Mutating a nanobody against a Celerinatantimonas chaperone

The target is a flagellar biosynthesis/type III secretory pathway chaperone from Celerinatantimonas.

Target sequence: MLESLLTQQQQLLEKLMQALQEEQQVLAERNIDGINAIAQQKNILLEQLNENDHLIEAHPKRQLLTSEPQLIAKRKQLTKMLSVCQQANTINGRIIKASSEEVEKLAHQMNHLMQQTSMTYDKAGRQHTASRHGKSFKA

Starting nanobody, numbered sequentially along the chain: QVQLVESGGGLVQAGGSLRLSCAASGIDISSLDVAWYRQDPGKQRALVARITSGGSTNYDDSVKGRFTISRDNAKNTVHLQMNSLKPEDTAVYYCNAYSYLRERHYWGQGTQVTVSS

Structure prediction before any mutation:
């Protein structure tokens, strides 16, 4: 049971890494539909990771994560995988910020002509109509 | 980044009350064991109260009946209600959370509680 939760966490982290790699590519291609689809996929994965993290930390046998050699090894593997995902997300965040500045500049010019408000991607990934938030370890 | 921030400390007269709060960011403490510790000058931190993820509580004998630890999981916050305060309750109070998945204790910076006669 605890082992299956750790396996699920590994699978979710693998999917998140794949999504982050794909995100970097769709950002480079300026594929708007791809960017939106990846953002939704990332949010779903982050919610699933958070929920599974909660189940692990509340598990009756959670102390084995610090005492059982096989579980210690798996826990350390998961920590490393998360660190890699955090690095990839930071890189993609920088790309998004640069792109948002470019889009914001264009939207400002169009507002002058058409009186439109700028709707740009912010640092937290937030766009405030629907939804909230880019951070994750908000457990 | 994980951060715990204590608040609610201060100066109070004996017999008074204070409510300490520990607000967490960067980690969901609703699934963690959370505790309040106190530290006297030159001594190691001593457990005052603990609440498990399941809601079970434990208290140091010196505070039973006077202090109550509780969770507000919606705000990712844990509280220590301190009633019938005595001068010997004077100390710096620290919030602690422990993560088994990360094998790590997280500590706040502490909040001073001073009880005058």
């Amino acid at each position: 049971m605890l082992e299956s939760l750790l396996t699920q966490q590994q699978q979710l982290l693998e999917k998140l890494m794949q999504a982050l790699q794909e995100e970097q590519q769709v950002l480079a291609e300026r594929n708007i539909d791809g960017i939106n689809a990846i953002a939704q996929q990332k949010n779903i994965l982050l919610e699933q990771l958070n929920e599974n993290d909660h189940l692990i930390e509340a598990h009756p046998k959670r102390q084995l994560l610090t005492s059982e050699p096989q579980l210690i090894a798996k826990r350390k593997q998961l920590t490393k995988m998360l660190s890699v995902c955090q690095q990839a997300n930071t890189i993609n965040g920088r790309i998004i910020k640069a792109s948002s500045e470019e889009v914001e500049k264009l939207a400002h010019q169009m507002n002058h002509l058409m009186q439109q408000t700028s709707m740009t991607y912010d640092k937290a990934g937030r766009q405030h109509t629907a939804s909230r938030h880019g951070k994750s370890f908000k457990a | 980044q994980v951060q715990l921030v204590e608040s609610g400390g201060g100066l109070v007269q004996a017999g008074g009350s204070l409510r300490l709060s520990c607000a967490a960011s960067g980690i969901d403490i609703s699934s963690l064991d959370v505790a309040w510790y106190r530290q006297d000058p030159g001594k190691q931190r001593a457990l005052v109260a603990r609440i498990t993820s399941g809601g079970s509580t434990n208290y140091d004998d010196s505070v039973k009946g006077r202090f109550t630890i509780s969770r507000d999981n919606a705000k990712n916050t844990v509280h220590l209600q301190m009633n019938s305060l005595k001068p010997e309750d004077t100390a710096v109070y620290y919030c602690n959370a422990y993560s088994y998945l990360r094998e790590r204790h997280y500590w706040g910076q502490g909040t001073q509680v001073t009880v005058s006669s």

All structures and binding outcomes here are computed predictions, and none has been measured.

1. Q: In the starting design, our incumbent, CDR2 Ser53 grazes target Ala58 and Arg62. CDR3 Tyr100 rests against target Arg62 and Gln63 and makes a backbone hydrogen bond to Glu57. Does mutating serine 53 to glutamate and tyrosine 100 to tryptophan make the binder stickier? A: No, it is predicted to be far less sticky. No reliable pose emerges. The larger ring may fit poorly, or the new acid may be repelled by target Glu57.

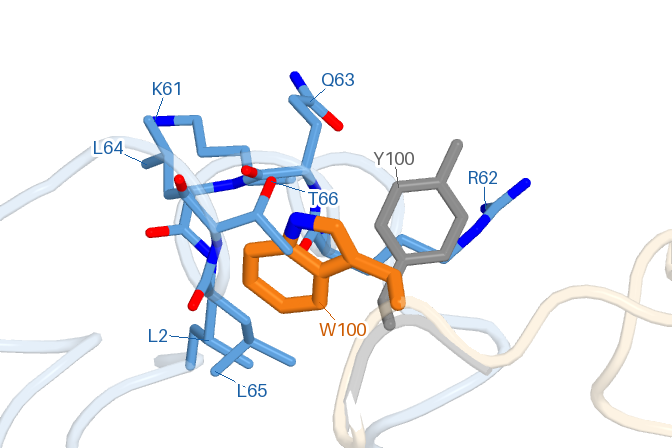
Tyrosine 100 to tryptophan, overlaid on the earlier pose near target Arg62 and Gln63, with the old side chain gray, the new one orange and target residues blue. Dashes in these pictures mark polar contacts in a single prediction; a bond that most other predictions lack is treated as absent in the text.

2. Q: Like Tyr100, CDR3 Leu101 hydrogen-bonds through its backbone to target Glu57, while Arg102 forms salt bridges with target Asp53 and Glu57. Do tyrosine 100 to valine, leucine 101 to tyrosine and arginine 102 to tyrosine give a better binder than the incumbent? A: No, a poorer one in the model. The pose shifts, Val100 keeps its predecessor's contacts, and Tyr101 adds packing on target Ile56, Glu57, Leu65, Arg75 and Thr79. Tyr102 hydrogen-bonds to target Asp53 and touches Thr79 and Leu82. The added packing may not repay the lost salt bridges.

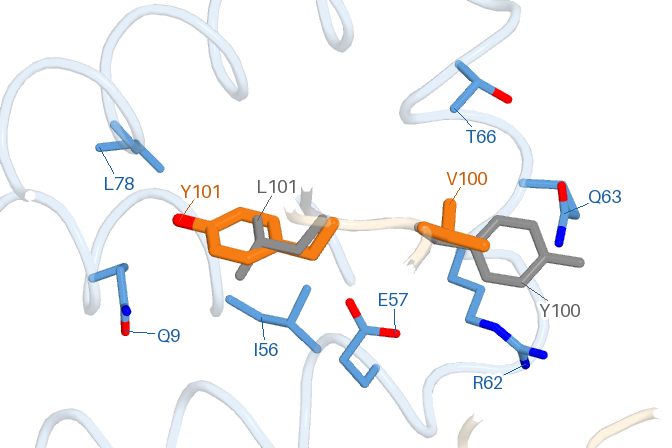
Leucine 101 to tyrosine and tyrosine 100 to valine, with target Ile56, Glu57, Arg62 and Gln63.

3. Q: CDR1 Gly26 has no steady contact, whereas CDR3 Ser99 and Leu101 both hydrogen-bond to target Glu57. Would glycine 26 to serine, serine 99 to glycine and leucine 101 to glycine be a step backward? A: Yes, predicted binding worsens greatly, with no trustworthy pose. Glycine has no side chain and frees the backbone, so two of them may loosen the loop that holds target Glu57.

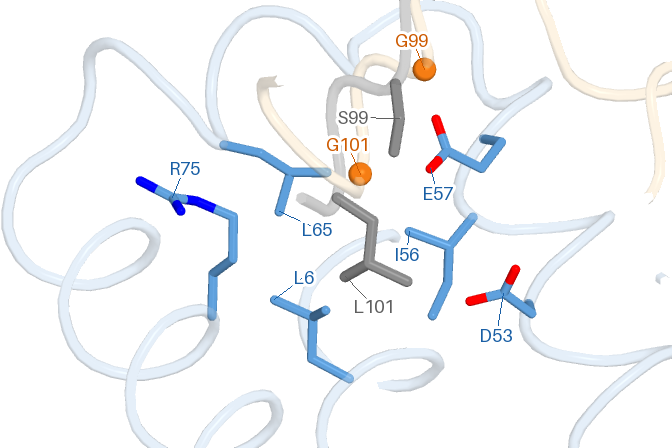
Leucine 101 and serine 99 to glycine, overlaid on the earlier pose near target Ile56, Glu57 and Leu65.

4. Q: Besides Gly26 and Tyr100, consider CDR1 Asp28, which only brushes target His54. Assume we mutate glycine 26 to alanine, aspartate 28 to glycine and tyrosine 100 to threonine. Is binding predicted to drop? A: Yes, steeply, and the binder cannot be placed with confidence. Losing the ring against target Arg62 and Gln63 is a plausible cause, though exchanging glycines could also reshape CDR1.

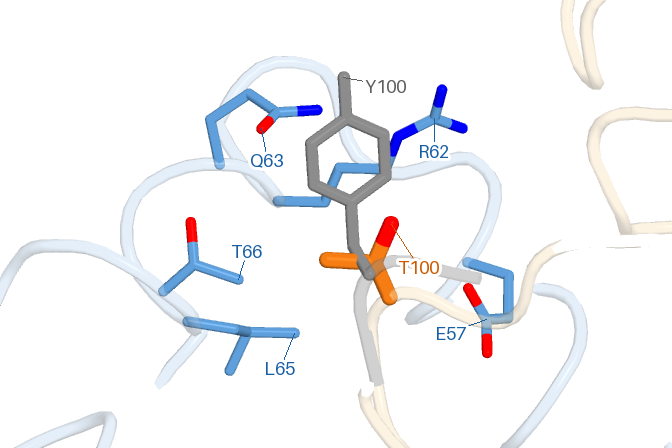
Tyrosine 100 to threonine, with target Glu57, Arg62 and Gln63.

5. Q: CDR1 Leu32 lies against target Glu57, the backbone partner of Tyr100. Suppose leucine 32 to alanine and tyrosine 100 to lysine were present. Would the binder be poorer? A: Yes, it is predicted to be much poorer, with no dependable pose. Alanine offers less packing surface, and lysine may bring a positive charge too near target Arg62.

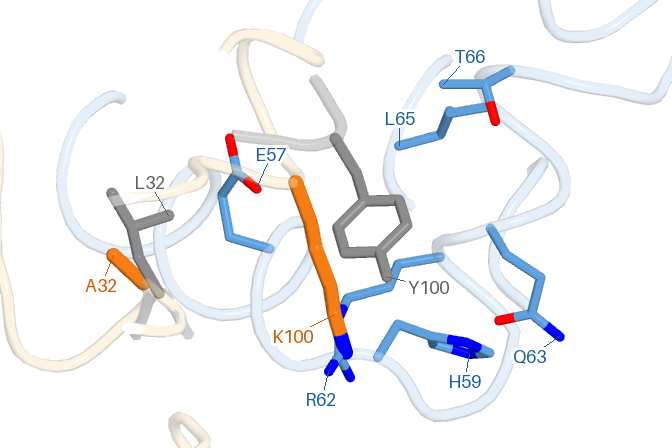
Tyrosine 100 to lysine and leucine 32 to alanine, overlaid on the earlier pose near target Glu57 and Arg62.

6. Q: In CDR3, Tyr100 leans on target Arg62 and Gln63, Arg102 pairs with target Asp53 and Glu57, and Arg104 has no lasting partner. Do tyrosine 100 to isoleucine, arginine 102 to tyrosine and arginine 104 to glutamate make the binder stickier? A: No, far less sticky by prediction, and no pose is convincing. The loop loses two positive charges and gains a negative one, which probably suits this acidic patch badly.

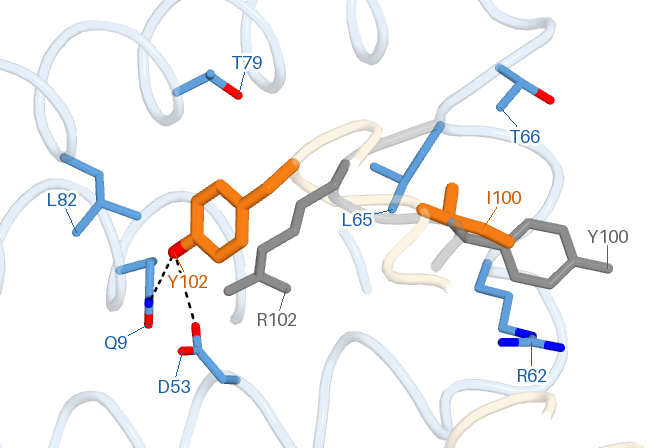
Tyrosine 100 to isoleucine and arginine 102 to tyrosine, with target Asp53, Arg62 and Leu82.

7. Q: CDR1 Asp28 skims target His54, Ser31 packs against it, and CDR3 Leu101 offers its backbone bond to target Glu57. Is the variant with aspartate 28 to arginine, serine 31 to asparagine and leucine 101 to methionine better than the incumbent? A: Yes, it is the better binder in the model and becomes the incumbent. Met101 keeps the backbone bond and nestles among target Leu6, Ile56, Glu57, Leu65, Arg75 and Leu78, a largely hydrophobic pocket that may suit its flexible, unbranched chain. Arg28 forms a salt bridge with target Glu47 and touches Asn50, while Asn31 adds a hydrogen bond to target Asp53. As the pose shifts, binder Ser30 gains a backbone bond to target His54, and binder Ser53 replaces Leu32 in packing on target Glu57. No single mutation can claim the gain.

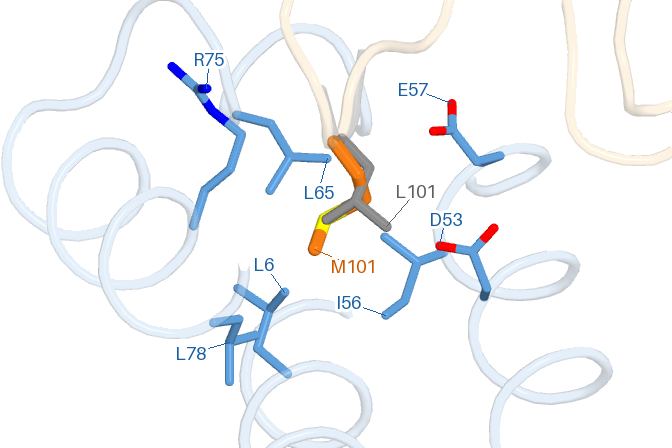
Leucine 101 to methionine, with target Leu6, Ile56, Leu65 and Leu78.

8. Q: Binder Ser30 now has its backbone bond to target His54, and Tyr100 still meets target Arg62 and Gln63. Would serine 30 to glycine and tyrosine 100 to threonine be a step backward? A: Yes, predicted binding worsens. Both positions keep their backbone bonds, but Thr100 touches target Arg62 and Leu65 and no longer packs on Gln63. A small side chain may replace the broad ring poorly.

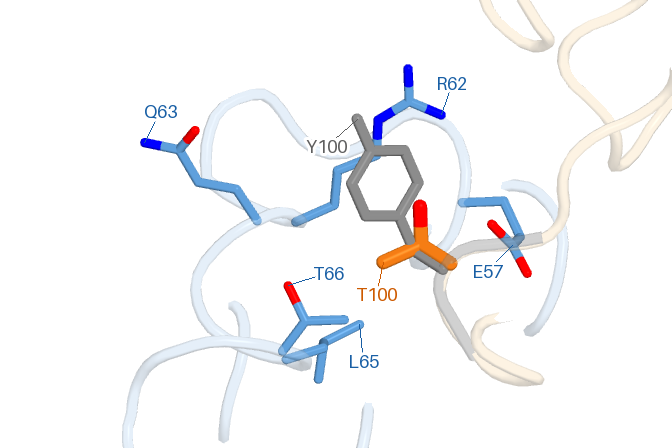
Tyrosine 100 to threonine, with target Arg62, Gln63 and Leu65.

9. Q: CDR3 Tyr98 makes only glancing contact with target Thr66, while Tyr100 lies on target Arg62 and Gln63. Assume we introduce tyrosine 98 to glycine and tyrosine 100 to arginine. Is binding predicted to fall? A: Yes, a long way, leaving no credible pose. Arg100 may repel target Arg62, and glycine may deprive the loop of support.

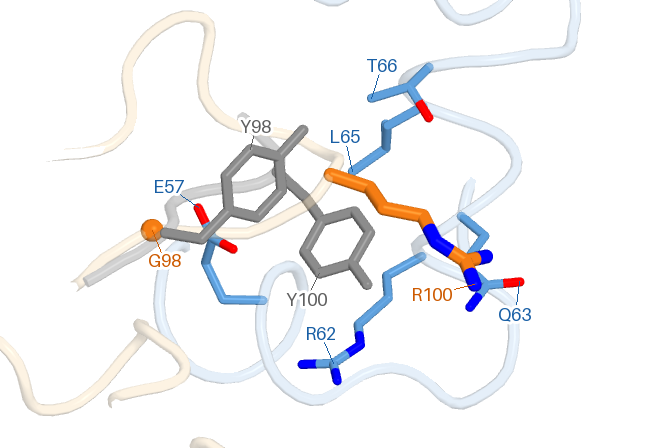
Tyrosine 100 to arginine and tyrosine 98 to glycine, overlaid on the earlier pose near target Arg62 and Thr66.

10. Q: Binder Asn31 hydrogen-bonds to target Asp53 and packs on His54, and binder Arg102 has a salt bridge to the same aspartate. Suppose we make asparagine 31 to valine and arginine 102 to tyrosine. Would the binder be poorer? A: Yes, it is expected to be far poorer. In a shifted pose, Val31 touches target His54 and Glu57, and Tyr102 touches target Leu82. Binder Ser30 loses its backbone bond, and binder Ser53 its packing on target Glu57. Taking both polar partners from target Asp53 is a likely cost.

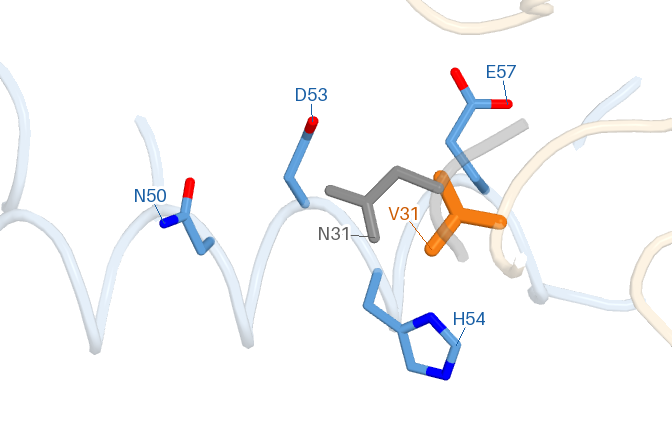
Asparagine 31 to valine, with target Asp53, His54 and Glu57.

11. Q: Binder Asn31 engages target Asp53 and His54, and Tyr100 engages target Glu57, Arg62 and Gln63. Do asparagine 31 to histidine and tyrosine 100 to aspartate make the binder stickier? A: No, much less sticky in the model, which finds no secure pose. Aspartate might seem a partner for target Arg62, but it gives up the ring and brings negative charge near target Glu57. Histidine may also miss the asparagine's hydrogen bond.

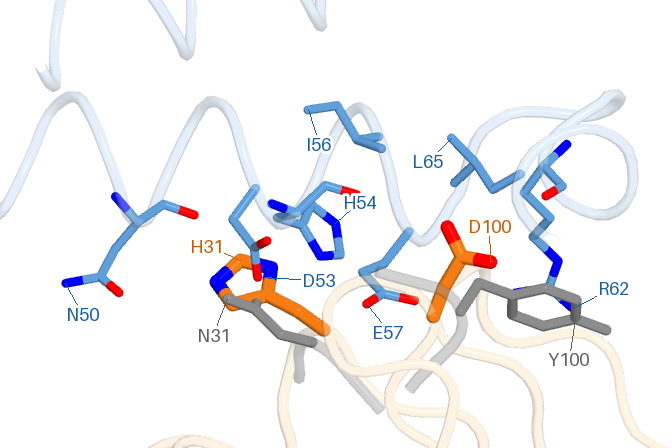
Asparagine 31 to histidine and tyrosine 100 to aspartate, overlaid on the earlier pose near target Asp53, Glu57 and Arg62.

12. Q: In CDR1, Arg28 pairs with target Glu47 and touches Asn50, and the Ser30 backbone bonds to target His54. Do arginine 28 to threonine and serine 30 to glycine yield a better binder than the incumbent? A: Yes, it is predicted to be better and takes over as incumbent. The salt bridge goes and Gly30 merely grazes target His54, but Thr28 packs against and hydrogen-bonds to target Asn50. The pose shifts, and binder Asn31 gains hydrogen bonds to target Asn50 and His54, although binder Ser53 and Glu103 lose packing on target Glu57 and Arg75, respectively. Smaller residues may let CDR1 settle better against the helix. Gly30 also appears in variant 8, which points toward Thr100 as the problem there.

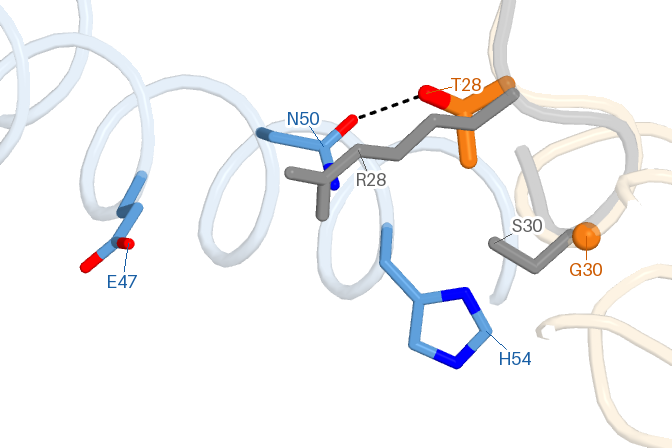
Arginine 28 to threonine and serine 30 to glycine, with target Glu47, Asn50 and His54.

13. Q: Binder Asn31 now hydrogen-bonds to target Asn50, Asp53 and His54. Binder Ser53 hydrogen-bonds to target Arg62 and the Glu57 backbone, and touches Ala58. Would asparagine 31 to histidine and serine 53 to threonine be a step backward? A: Yes, modelled binding worsens. His31 packs on target Asn50 and His54 without hydrogen bonds, and Thr53 keeps its predecessor's contacts except the bond to target Glu57. The shifted pose gives binder Arg102 back a salt bridge to target Asp53 but costs Thr28 its packing on Asn50. The lost hydrogen bonds probably outweigh that gain.

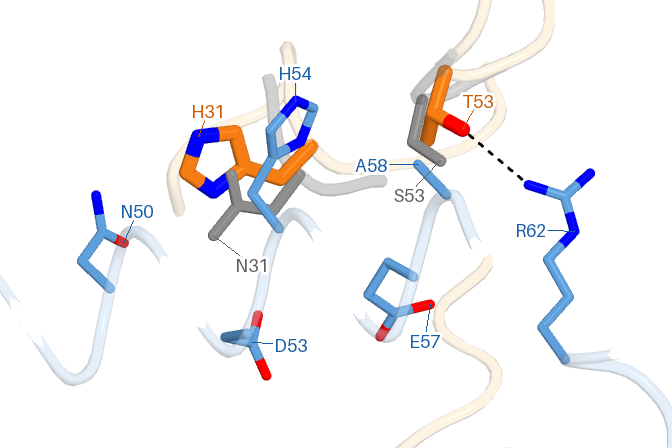
Asparagine 31 to histidine and serine 53 to threonine, with target Asn50, Asp53, His54, Glu57 and Arg62.

14. Q: Binder Asn31 holds its hydrogen-bond network, Leu32 lightly touches target Glu57, and Met101 fills the pocket by target Ile56 and Leu65. Assume we introduce asparagine 31 to tyrosine, leucine 32 to tyrosine and methionine 101 to histidine. Is binding predicted to drop? A: Yes, sharply, and the pose is too uncertain to read. Two large rings may crowd CDR1, and polar histidine probably matches the leucine-rich pocket poorly.

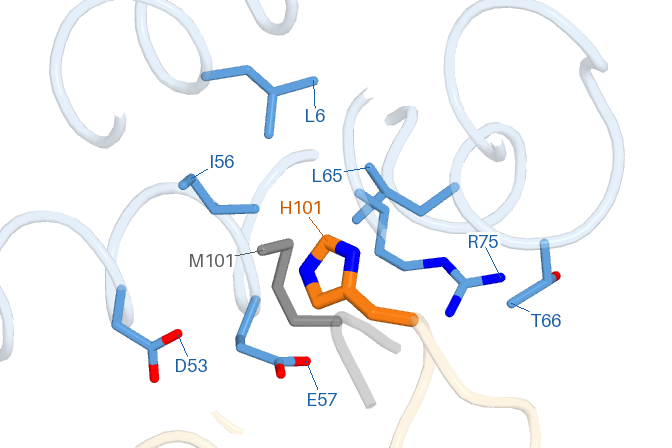
Methionine 101 to histidine, overlaid on the earlier pose near target Leu6, Ile56 and Leu65.

15. Q: CDR1 Asp33 forms a salt bridge with target Arg62, which CDR2 Thr52 just brushes. Suppose aspartate 33 to tyrosine and threonine 52 to glutamine were present. Would the binder be poorer? A: Yes, far poorer by prediction. It adopts a different pose, with Tyr33 bonding to the target Asn50 backbone and packing on Asn50 and His54, and Gln52 also touching His54. The lost salt bridge may have helped fix the binder's orientation.

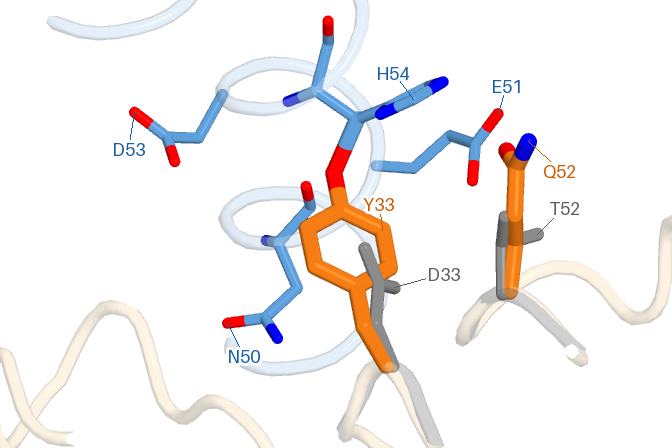
Aspartate 33 to tyrosine and threonine 52 to glutamine, with the old binder overlaid on the new pose near target Asn50 and His54.

The best design is variant 12, which differs from the start by aspartate 28 to threonine, serine 30 to glycine, serine 31 to asparagine and leucine 101 to methionine. It is predicted to bind far better than the start, though its modelled interface is only moderately certain.

Final sequence: QVQLVESGGGLVQAGGSLRLSCAASGITIGNLDVAWYRQDPGKQRALVARITSGGSTNYDDSVKGRFTISRDNAKNTVHLQMNSLKPEDTAVYYCNAYSYMRERHYWGQGTQVTVSS

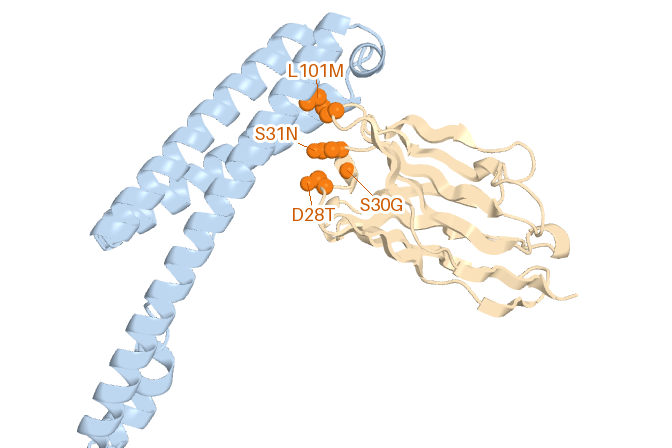
The final complex, with the target pale blue, the binder pale orange and side chains that differ from the start as orange spheres.

So what does this target want? In CDR3, the predictions favor a flexible hydrophobic side chain, methionine, at 101 for the pocket around target Leu6, Ile56, Leu65 and Leu78. They favor tyrosine at 100 against target Arg62 and Gln63, with Ser99 and the backbones of 100 and 101 holding target Glu57. Compact polar residues suit the helix face: Thr28 and Asn31, with glycine at 30, for target Asn50, Asp53 and His54, and binder Ser53 for target Glu57 and Arg62. Acidic Asp33 and Glu103 answer target Arg62 and Arg75.

The predictions disfavor replacing Tyr100, Asn31 or Asp33, putting glycines into CDR3, placing a ring at 101, and exchanging Arg102 for tyrosine, even though Arg102 has no steady contact in the final model. Every variant carries several mutations, so these preferences are inferred from combinations.